# Stepwise mutation of a nanobody against a bacterial HPr domain

The starting design was a 117-residue nanobody modeled against a bacterial HPr domain-containing protein.

Target: MRKPSTKYCAKKTKSFKIVNNSGLHARAAAEFVKVAKKFPADIAVKKGALSVNGKSILAVLMLGAENGDTIEIEATGPKAEEALKHLEELIQAGFHE

Starting nanobody: DVQLVESGGGVVQPGGSLRLSCVASGYINSNNSFGWYRQAPGKEREKVAHIYSSGLPYYADSAKGRFTISRDESKNTVYLQMNSLRPEDTAAYYCRAYSLDYEEVYWGQGTLVTVSS

Here is the predicted structure of the unmutated complex.
Amino acid sequence: MRKPSTKYCAKKTKSFKIVNNSGLHARAAAEFVKVAKKFPADIAVKKGALSVNGKSILAVLMLGAENGDTIEIEATGPKAEEALKHLEELIQAGFHE
Amino acid sequence: DVQLVESGGGVVQPGGSLRLSCVASGYINSNNSFGWYRQAPGKEREKVAHIYSSGLPYYADSAKGRFTISRDESKNTVYLQMNSLRPEDTAAYYCRAYSLDYEEVYWGQGTLVTVSS
């Protein structure tokens, strides 16, 4: 019997400090979701006990991440590592704000 | 360690064009991203353009349709082609690099652009 494919079991996880003054609100959240949606991997964004869908603008806004907060991003599935690299570059660019 | 040197600034009339260059040296590879920022007198520094390590660009609203960011990896140089320049584009322009490998940000010294008649 063939095992289920393992290509979607790979998880890549990395934490990032929020560096822009406005944090993950409004325009920054929209830019995050725009980038996350470019990748087929599932994207979860965590702060403390909260974990939200990184491809949902409303979910990302509800996370309430501010300047100086650390968020954890978990990418699962195809191109998960590439997704994390792009999101890291976006976060370190202050969400282009 | 990465060093960035900008050039290509100068004085140009409205409607003119300039190409800025940012030569990167030190530890540079495909895991670097770059950006152009500008700061006008009395204003805060603002993003103009960004190029991801993948080569994908981003442009601020003020730059869309007029400016183009590009990278020549063989010369370790990032360019900002600025067309249809306006007086409000007058600023010091700075190159910024981010290294995924070292998780560090680097800044250049800036190059001055003046757009006036």
């Amino acid at each position: 019997m063939r095992k289920p494919s393992t290509k979607y079991c790979a998880k890549k996880t990395k934490s990032f400090k929020i560096v822009n003054n406005s944090g993950l609100h409004a325009r920054a959240a929209a830019e995050f979701v725009k980038v996350a949606k470019k990748f087929p991997a599932d994207i979860a964004v965590k702060k403390g006990a909260l974990s939200v869908n990184g491809k949902s603008i409303l979910a990302v806004l509800m996370l309430g991440a501010e300047n100086g907060d650390t968020i954890e991003i978990e990418a699962t599935g195809p191109k998960a590592e590439e997704a994390l690299k792009h999101l890291e570059e976006l976060i370190q660019a202050g969400f282009h704000e | 360690d990465v060093q960035l040197v900008e050039s290509g600034g100068g004085v140009v009339q409205p409607g003119g064009s300039l190409r800025l260059s940012c030569v990167a040296s030190g530890y540079i590879n495909s895991n670097n991203s770059f950006g152009w920022y500008r700061q006008a007198p009395g204003k805060e520094r603002e993003k103009v353009a960004h190029i991801y390590s993948s080569g994908l660009p981003y442009y601020a609203d003020s730059a869309k349709g007029r400016f183009t960011i590009s990278r020549d990896e063989s010369k370790n140089t990032v360019y900002l082609q600025m067309n249809s320049l306006r007086p409000e584009d007058t600023a010091a322009y700075y190159c910024r690099a981010y290294s995924l490998d070292y998780e560090e940000v680097y800044w250049g010294q800036g190059t001055l652009v003046t757009v006036s008649s």

Residues are numbered sequentially along each chain, not by an antibody scheme. All structures and effects on binding described here were computed, and none was tested experimentally.

The nanobody sat mainly against the target's C-terminal helix. CDR1 touched target E89, CDR2 spanned H86, E89, L90, H96 and E31, and CDR3 met K85, E88, E89, Q92 and the strand residue K14. Framework residue K47 hydrogen-bonded to target A93 and H96. Each step mutated the nanobody and was compared with the baseline, the best design so far; mutations were carried forward only where stated.

## 1. N31V/S54T

N31 in CDR1 grazed target K85, and S54 in CDR2 grazed target H86. The double mutant ranked far lower and had no reliable pose. Both replacements are β-branched and may have strained the loops, but their effects could not be separated.

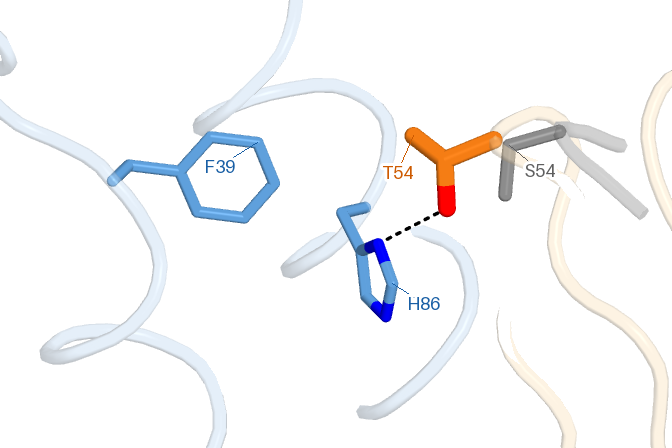
S54T near target F39 and H86, with the old side chain gray, the new one orange and target residues blue. Only one of the repeated predictions is pictured each time, with dashes for its possible hydrogen bonds; the discussion ignores those that don't recur across predictions.

## 2. Y52K

Y52 in CDR2 packed against target H86, E89, L90 and H96 and hydrogen-bonded to H96. Lysine was predicted to destabilize the complex severely. No convincing binding mode emerged, probably because a flexible, charged chain could not replace the ring's broad surface.

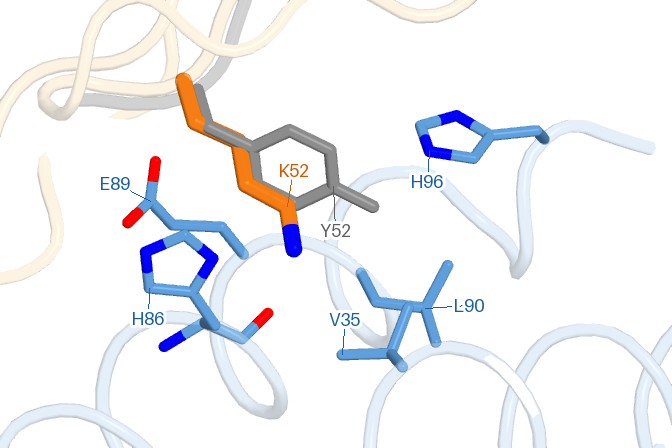
Y52K laid onto the baseline pose, with target H86, E89, L90 and H96.

## 3. Y98F/E103N

In CDR3, Y98 hydrogen-bonded to target E88 and lay against E88 and Q92, while E103 formed a salt bridge with target K14 despite the like charge of nearby E88. This pair ranked far lower. F98 kept the packing, but the hydrogen bond and salt bridge disappeared, as did the bond from nanobody S33 to target E89. These losses presumably outweighed a new bond from nanobody N31 to target K85.

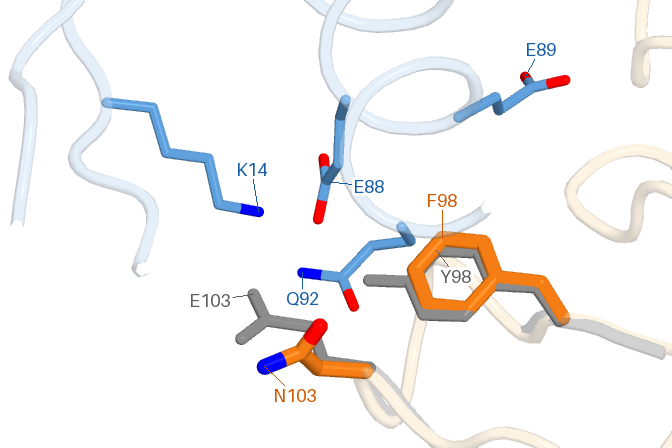
Y98F/E103N with target K14, E88, E89 and Q92.

## 4. Y98H

Here only Y98, the ring resting on target E88 and Q92, was changed. A large predicted destabilization followed, and the pose became uncertain. The smaller, more polar imidazole may have covered this patch poorly.

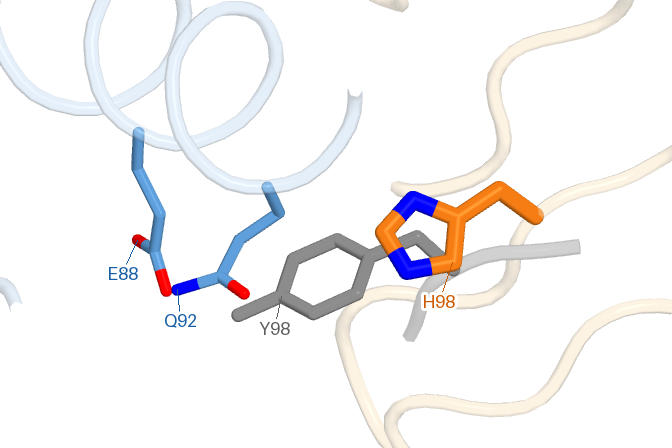
Y98H with target E88 and Q92.

## 5. N32F/V105T

Neither N32 in CDR1 nor V105 in CDR3 touched the target consistently. The ranking was essentially unchanged. The replacements also made no lasting contact, which likely explained the indifference.

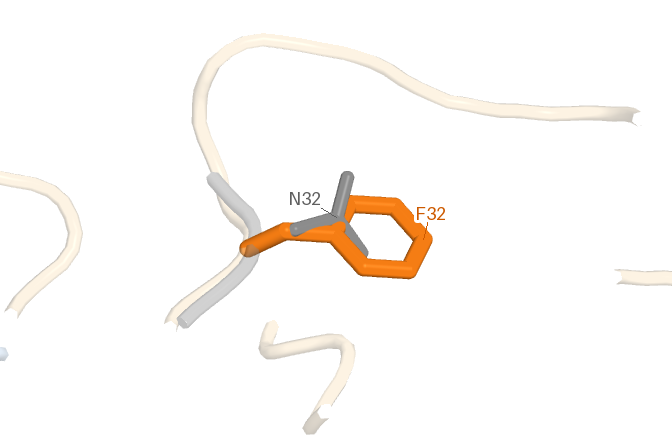
N32F, with no target residue close enough to draw.

## 6. Y52N

Asparagine replaced the tyrosine lying across target H86, E89, L90 and H96. The variant ranked far below the baseline and could not be placed with confidence. An amide can hydrogen-bond, but was probably too short to fill the site.

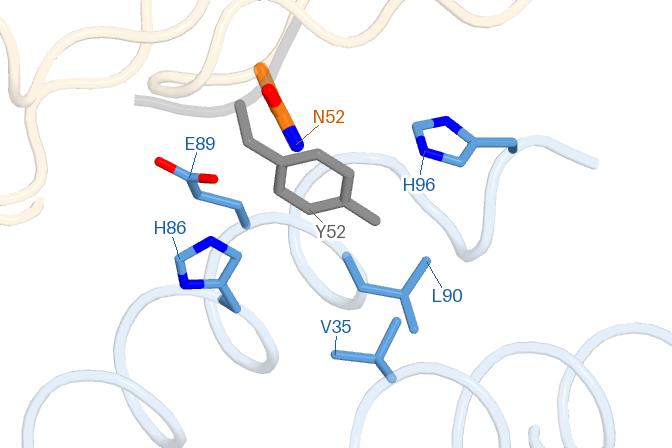
Y52N with target H86, E89, L90 and H96.

## 7. N31Y/E103R

N31 lay at the edge of target K85, and E103 paired with target K14. Together the mutations were predicted to destabilize the complex. Y31 packed against K85 and R103 formed a salt bridge with target E88 instead, but nanobody S33 lost its bond to E89 and Y52 its packing on H96. The new contacts apparently did not repay the lost ones.

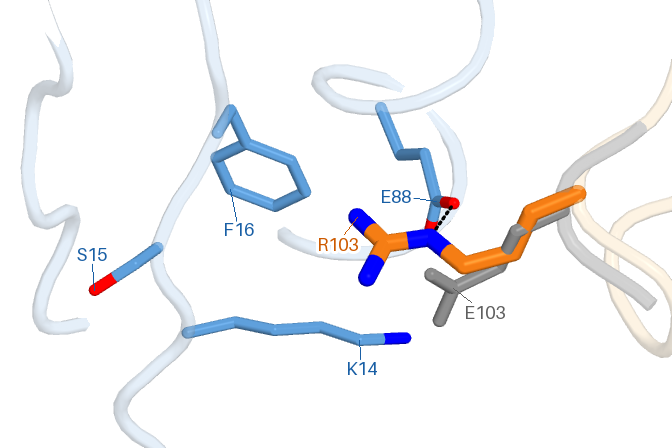
E103R with target K14, F16 and E88.

## 8. N31D/Y52P

This step combined a change at N31, which brushed target K85, with one at Y52, which covered target H86, E89, L90 and H96. The design ranked much lower, without a dependable pose. Losing the ring may have sufficed, as in steps 2 and 6, although neither mutation was isolated.

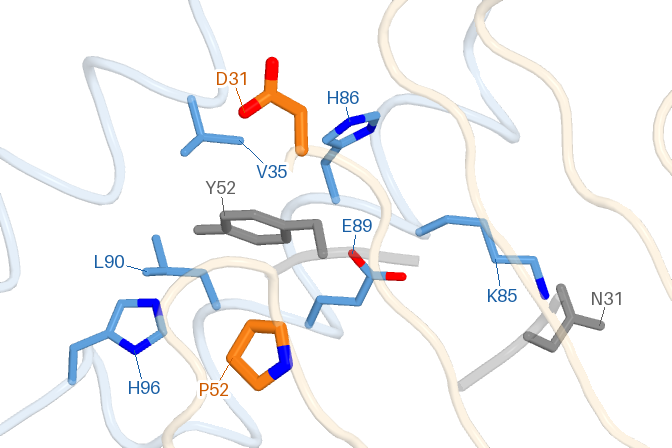
Y52P/N31D with target K85, H86, E89, L90 and H96.

## 9. S53R/L100E

S53 in CDR2 hydrogen-bonded to target E89 through both backbone and side chain, and L100 in CDR3 packed against target K85, E88 and E89. The pair was predicted to be strongly destabilizing. No pose was well defined; glutamate may have been repelled by the two acids, or arginine may have fitted poorly.

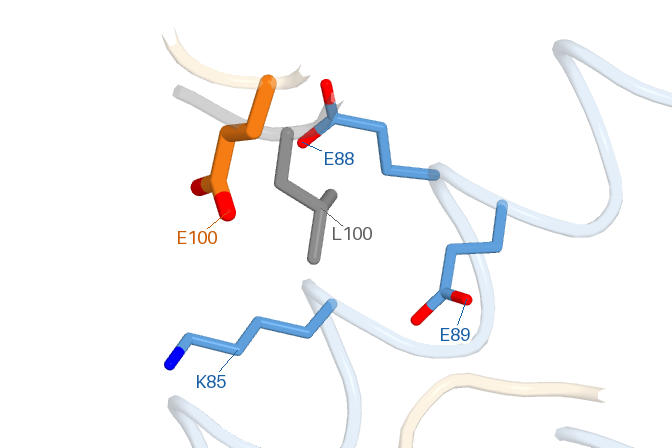
L100E laid onto the baseline pose, with target K85, E88 and E89.

## 10. S54G

S54 made only glancing contact with target H86. Glycine ranked lower. It still grazed H86, and nanobody N31 gained a bond to target K85, so the contacts did not explain the decline; a looser CDR2 was one possibility.

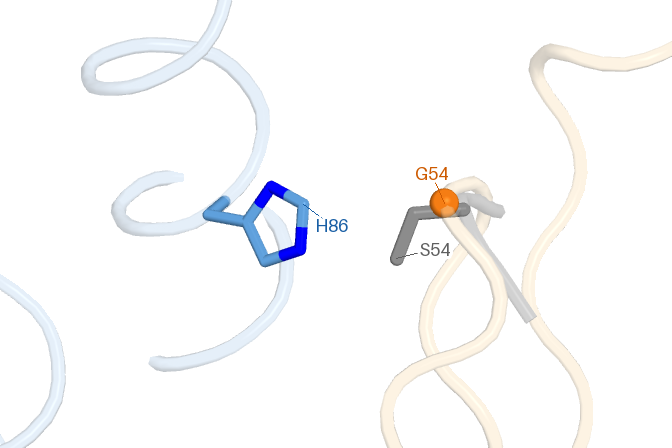
S54G with target H86.

## 11. L56W

L56 in CDR2 packed against target H86 alone. Tryptophan was predicted to stabilize the complex and entered the baseline. W56 retained H86 and reached target V35 and K38, while nanobody N31 bonded to target K85. The indole probably helped by bridging two helices and burying more nonpolar surface.

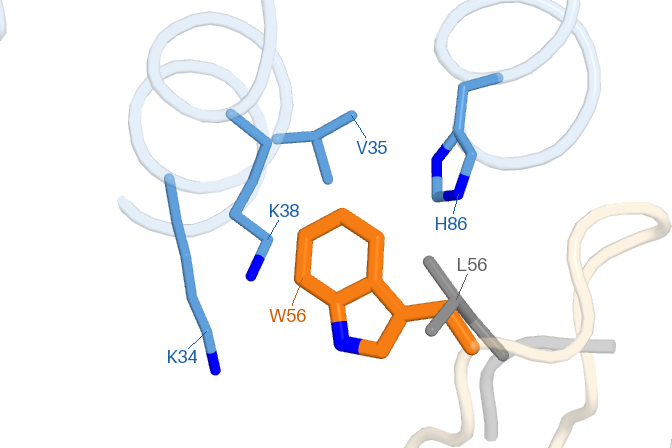
L56W with target K34, V35, K38 and H86.

## 12. S53H

S53 contacted only target E89, through hydrogen bonds. The histidine variant ranked higher and became the baseline. H53 preserved the bonds to E89, added one to target E82 and packed against K85, H86 and E89. A polar ring seemed well suited to spanning these acids while covering the helix between them.

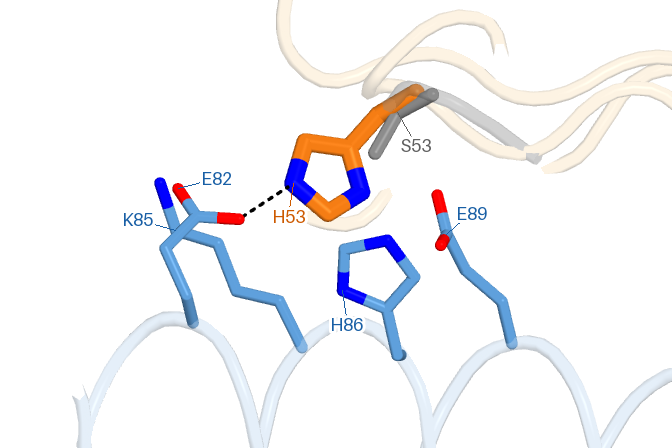
S53H with target E82, K85, H86 and E89.

## 13. Y98F

Y98, which packed on target E88 and Q92, lost the hydroxyl that bonded to E88. Predicted stability was about the same, and tyrosine was retained. F98 packed against E88, E89 and Q92, and nanobody E103 now also rested on E88. The hydroxyl thus appeared dispensable, pointing toward E103N in step 3, although the baseline had since changed.

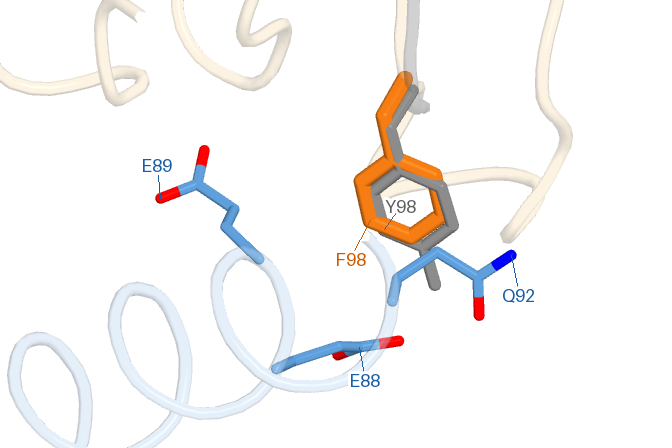
Y98F with target E88, E89 and Q92.

## 14. Y52T

Y52 still packed against target H86, E89 and L90 and bonded to H96. With threonine, the design ranked far lower. T52 scarcely reached H86 and E89, nanobody W56 exchanged target V35 for F39, and Y58 lost target E31. Despite an added bond from nanobody R96 to target Q92, the ring seemed necessary to seat CDR2.

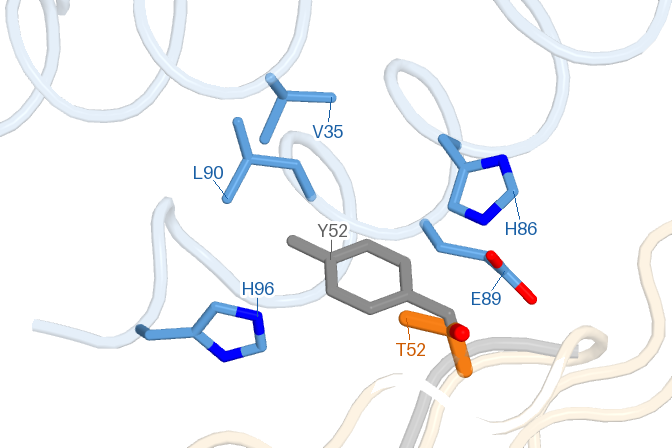
Y52T with target H86, E89, L90 and H96.

## 15. Y58R/Y98F

Y58 in CDR2 lay against target E31 and H96, and Y98 against target E88 and Q92. The combination was predicted to destabilize the complex. R58 formed a salt bridge with E31 but approached the positive target K34 and no longer packed on H96. Nanobody K47 also lost its bond to H96, and Y52 its contact with L90. Because Y98F alone was neutral on this baseline, arginine was the likelier cause.

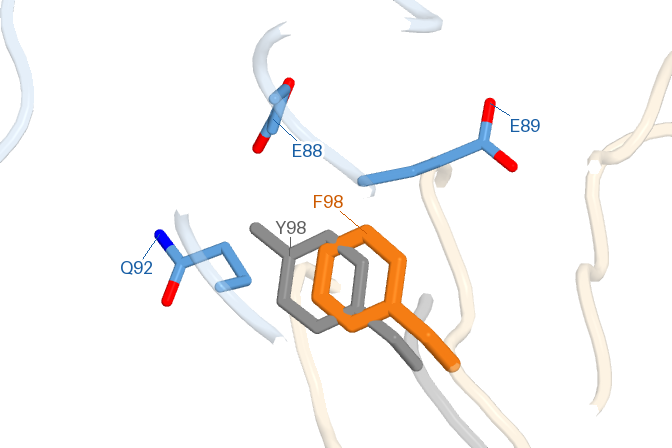
Y98F with target E88, E89 and Q92.

## 16. N32F/Y58F

N32 now brushed target E89, and Y58 packed against target E31 and H96. This pair ranked higher and was carried forward. Both phenylalanines kept the contacts of their predecessors, leaving the gain unexplained. N32F had been neutral alongside V105T, but neither mutation was tried alone.

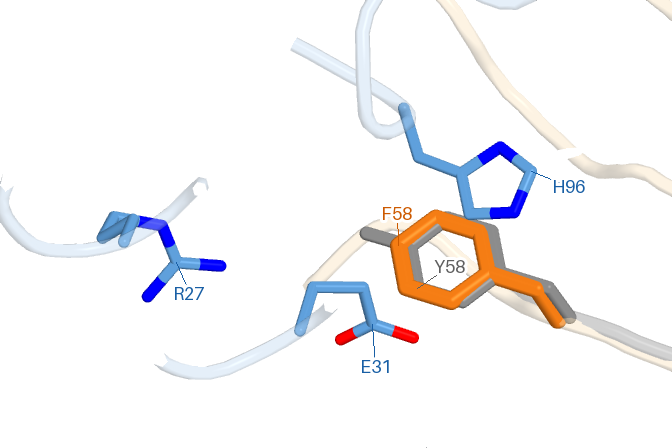
Y58F with target R27, E31 and H96.

## 17. H53S

H53, which bonded to target E82 and E89 and covered K85 and H86, was returned to serine. The reversion ranked lower. Only the bonds to E89 remained, supporting the inference that histidine's additional reach mattered.

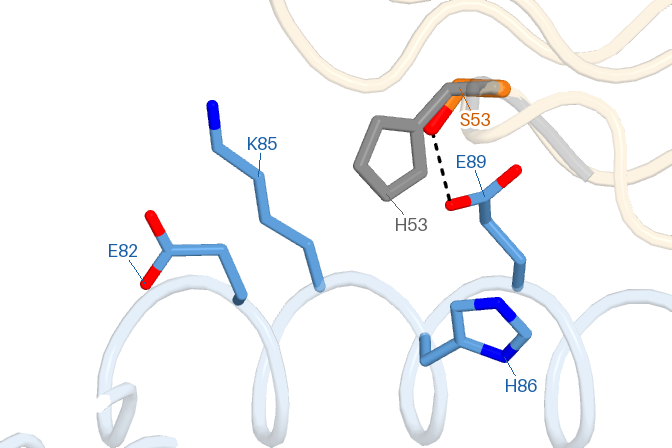
H53S with target E82, K85, H86 and E89.

## 18. L100K

L100 rested on target K85, E88 and E89. Lysine was predicted to destabilize the complex greatly, and no credible pose remained. Both charges tried here accompanied large losses, suggesting that nonpolar packing on these side chains mattered more than charge pairing.

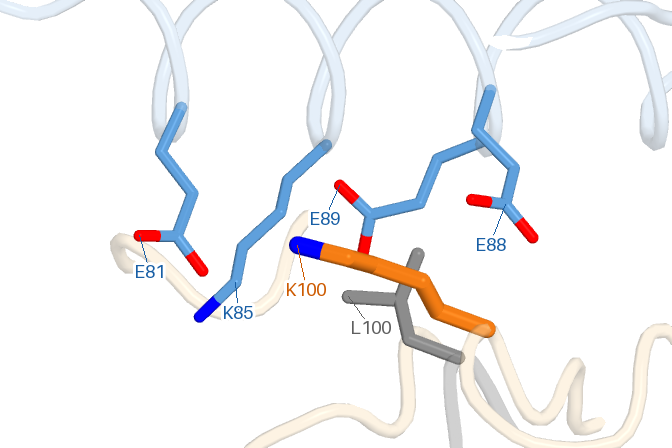
L100K laid onto the baseline pose, with target K85, E88 and E89.

## Final design and target preferences

The best design, from step 16, carried N32F/S53H/L56W/Y58F. It ranked far higher than the starting nanobody, and its interface was predicted with confidence.

Final nanobody: DVQLVESGGGVVQPGGSLRLSCVASGYINSNFSFGWYRQAPGKEREKVAHIYHSGWPFYADSAKGRFTISRDESKNTVYLQMNSLRPEDTAAYYCRAYSLDYEEVYWGQGTLVTVSS

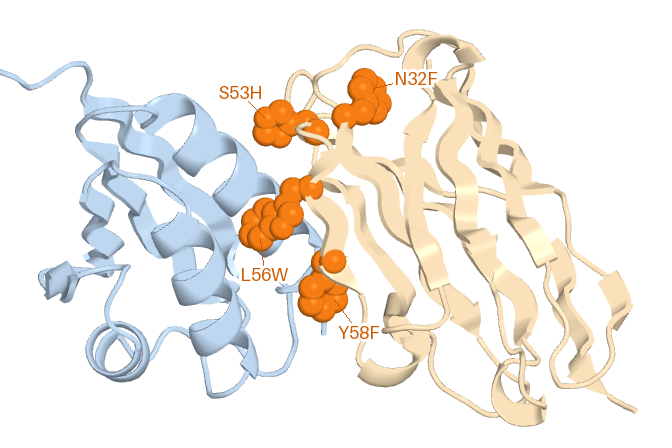
The final complex, with the target pale blue, the nanobody pale orange and mutated side chains as orange spheres.

The predictions favored rings laid across this charged, largely helical surface. Nanobody Y52, covering target H86, E89 and L90 and bonding to H96, tolerated none of the replacements tried. Position 53 favored histidine between target E82 and E89, and position 56 a large aromatic reaching target V35 and K38. Position 58 suited an aromatic against target E31 and H96, with phenylalanine in the best design. In CDR3, the models favored tyrosine or phenylalanine at 98 over target E88 and Q92, leucine at 100, and probably glutamate at 103 opposite target K14.

The predictions argued against nonaromatic residues at 52, glycine at 54, histidine at 98, a charge at 100 and, less directly, arginine at 58. Variants that gained a salt bridge while losing packing ranked lower, so the computed preference was to extend side-chain coverage while preserving the existing contacts.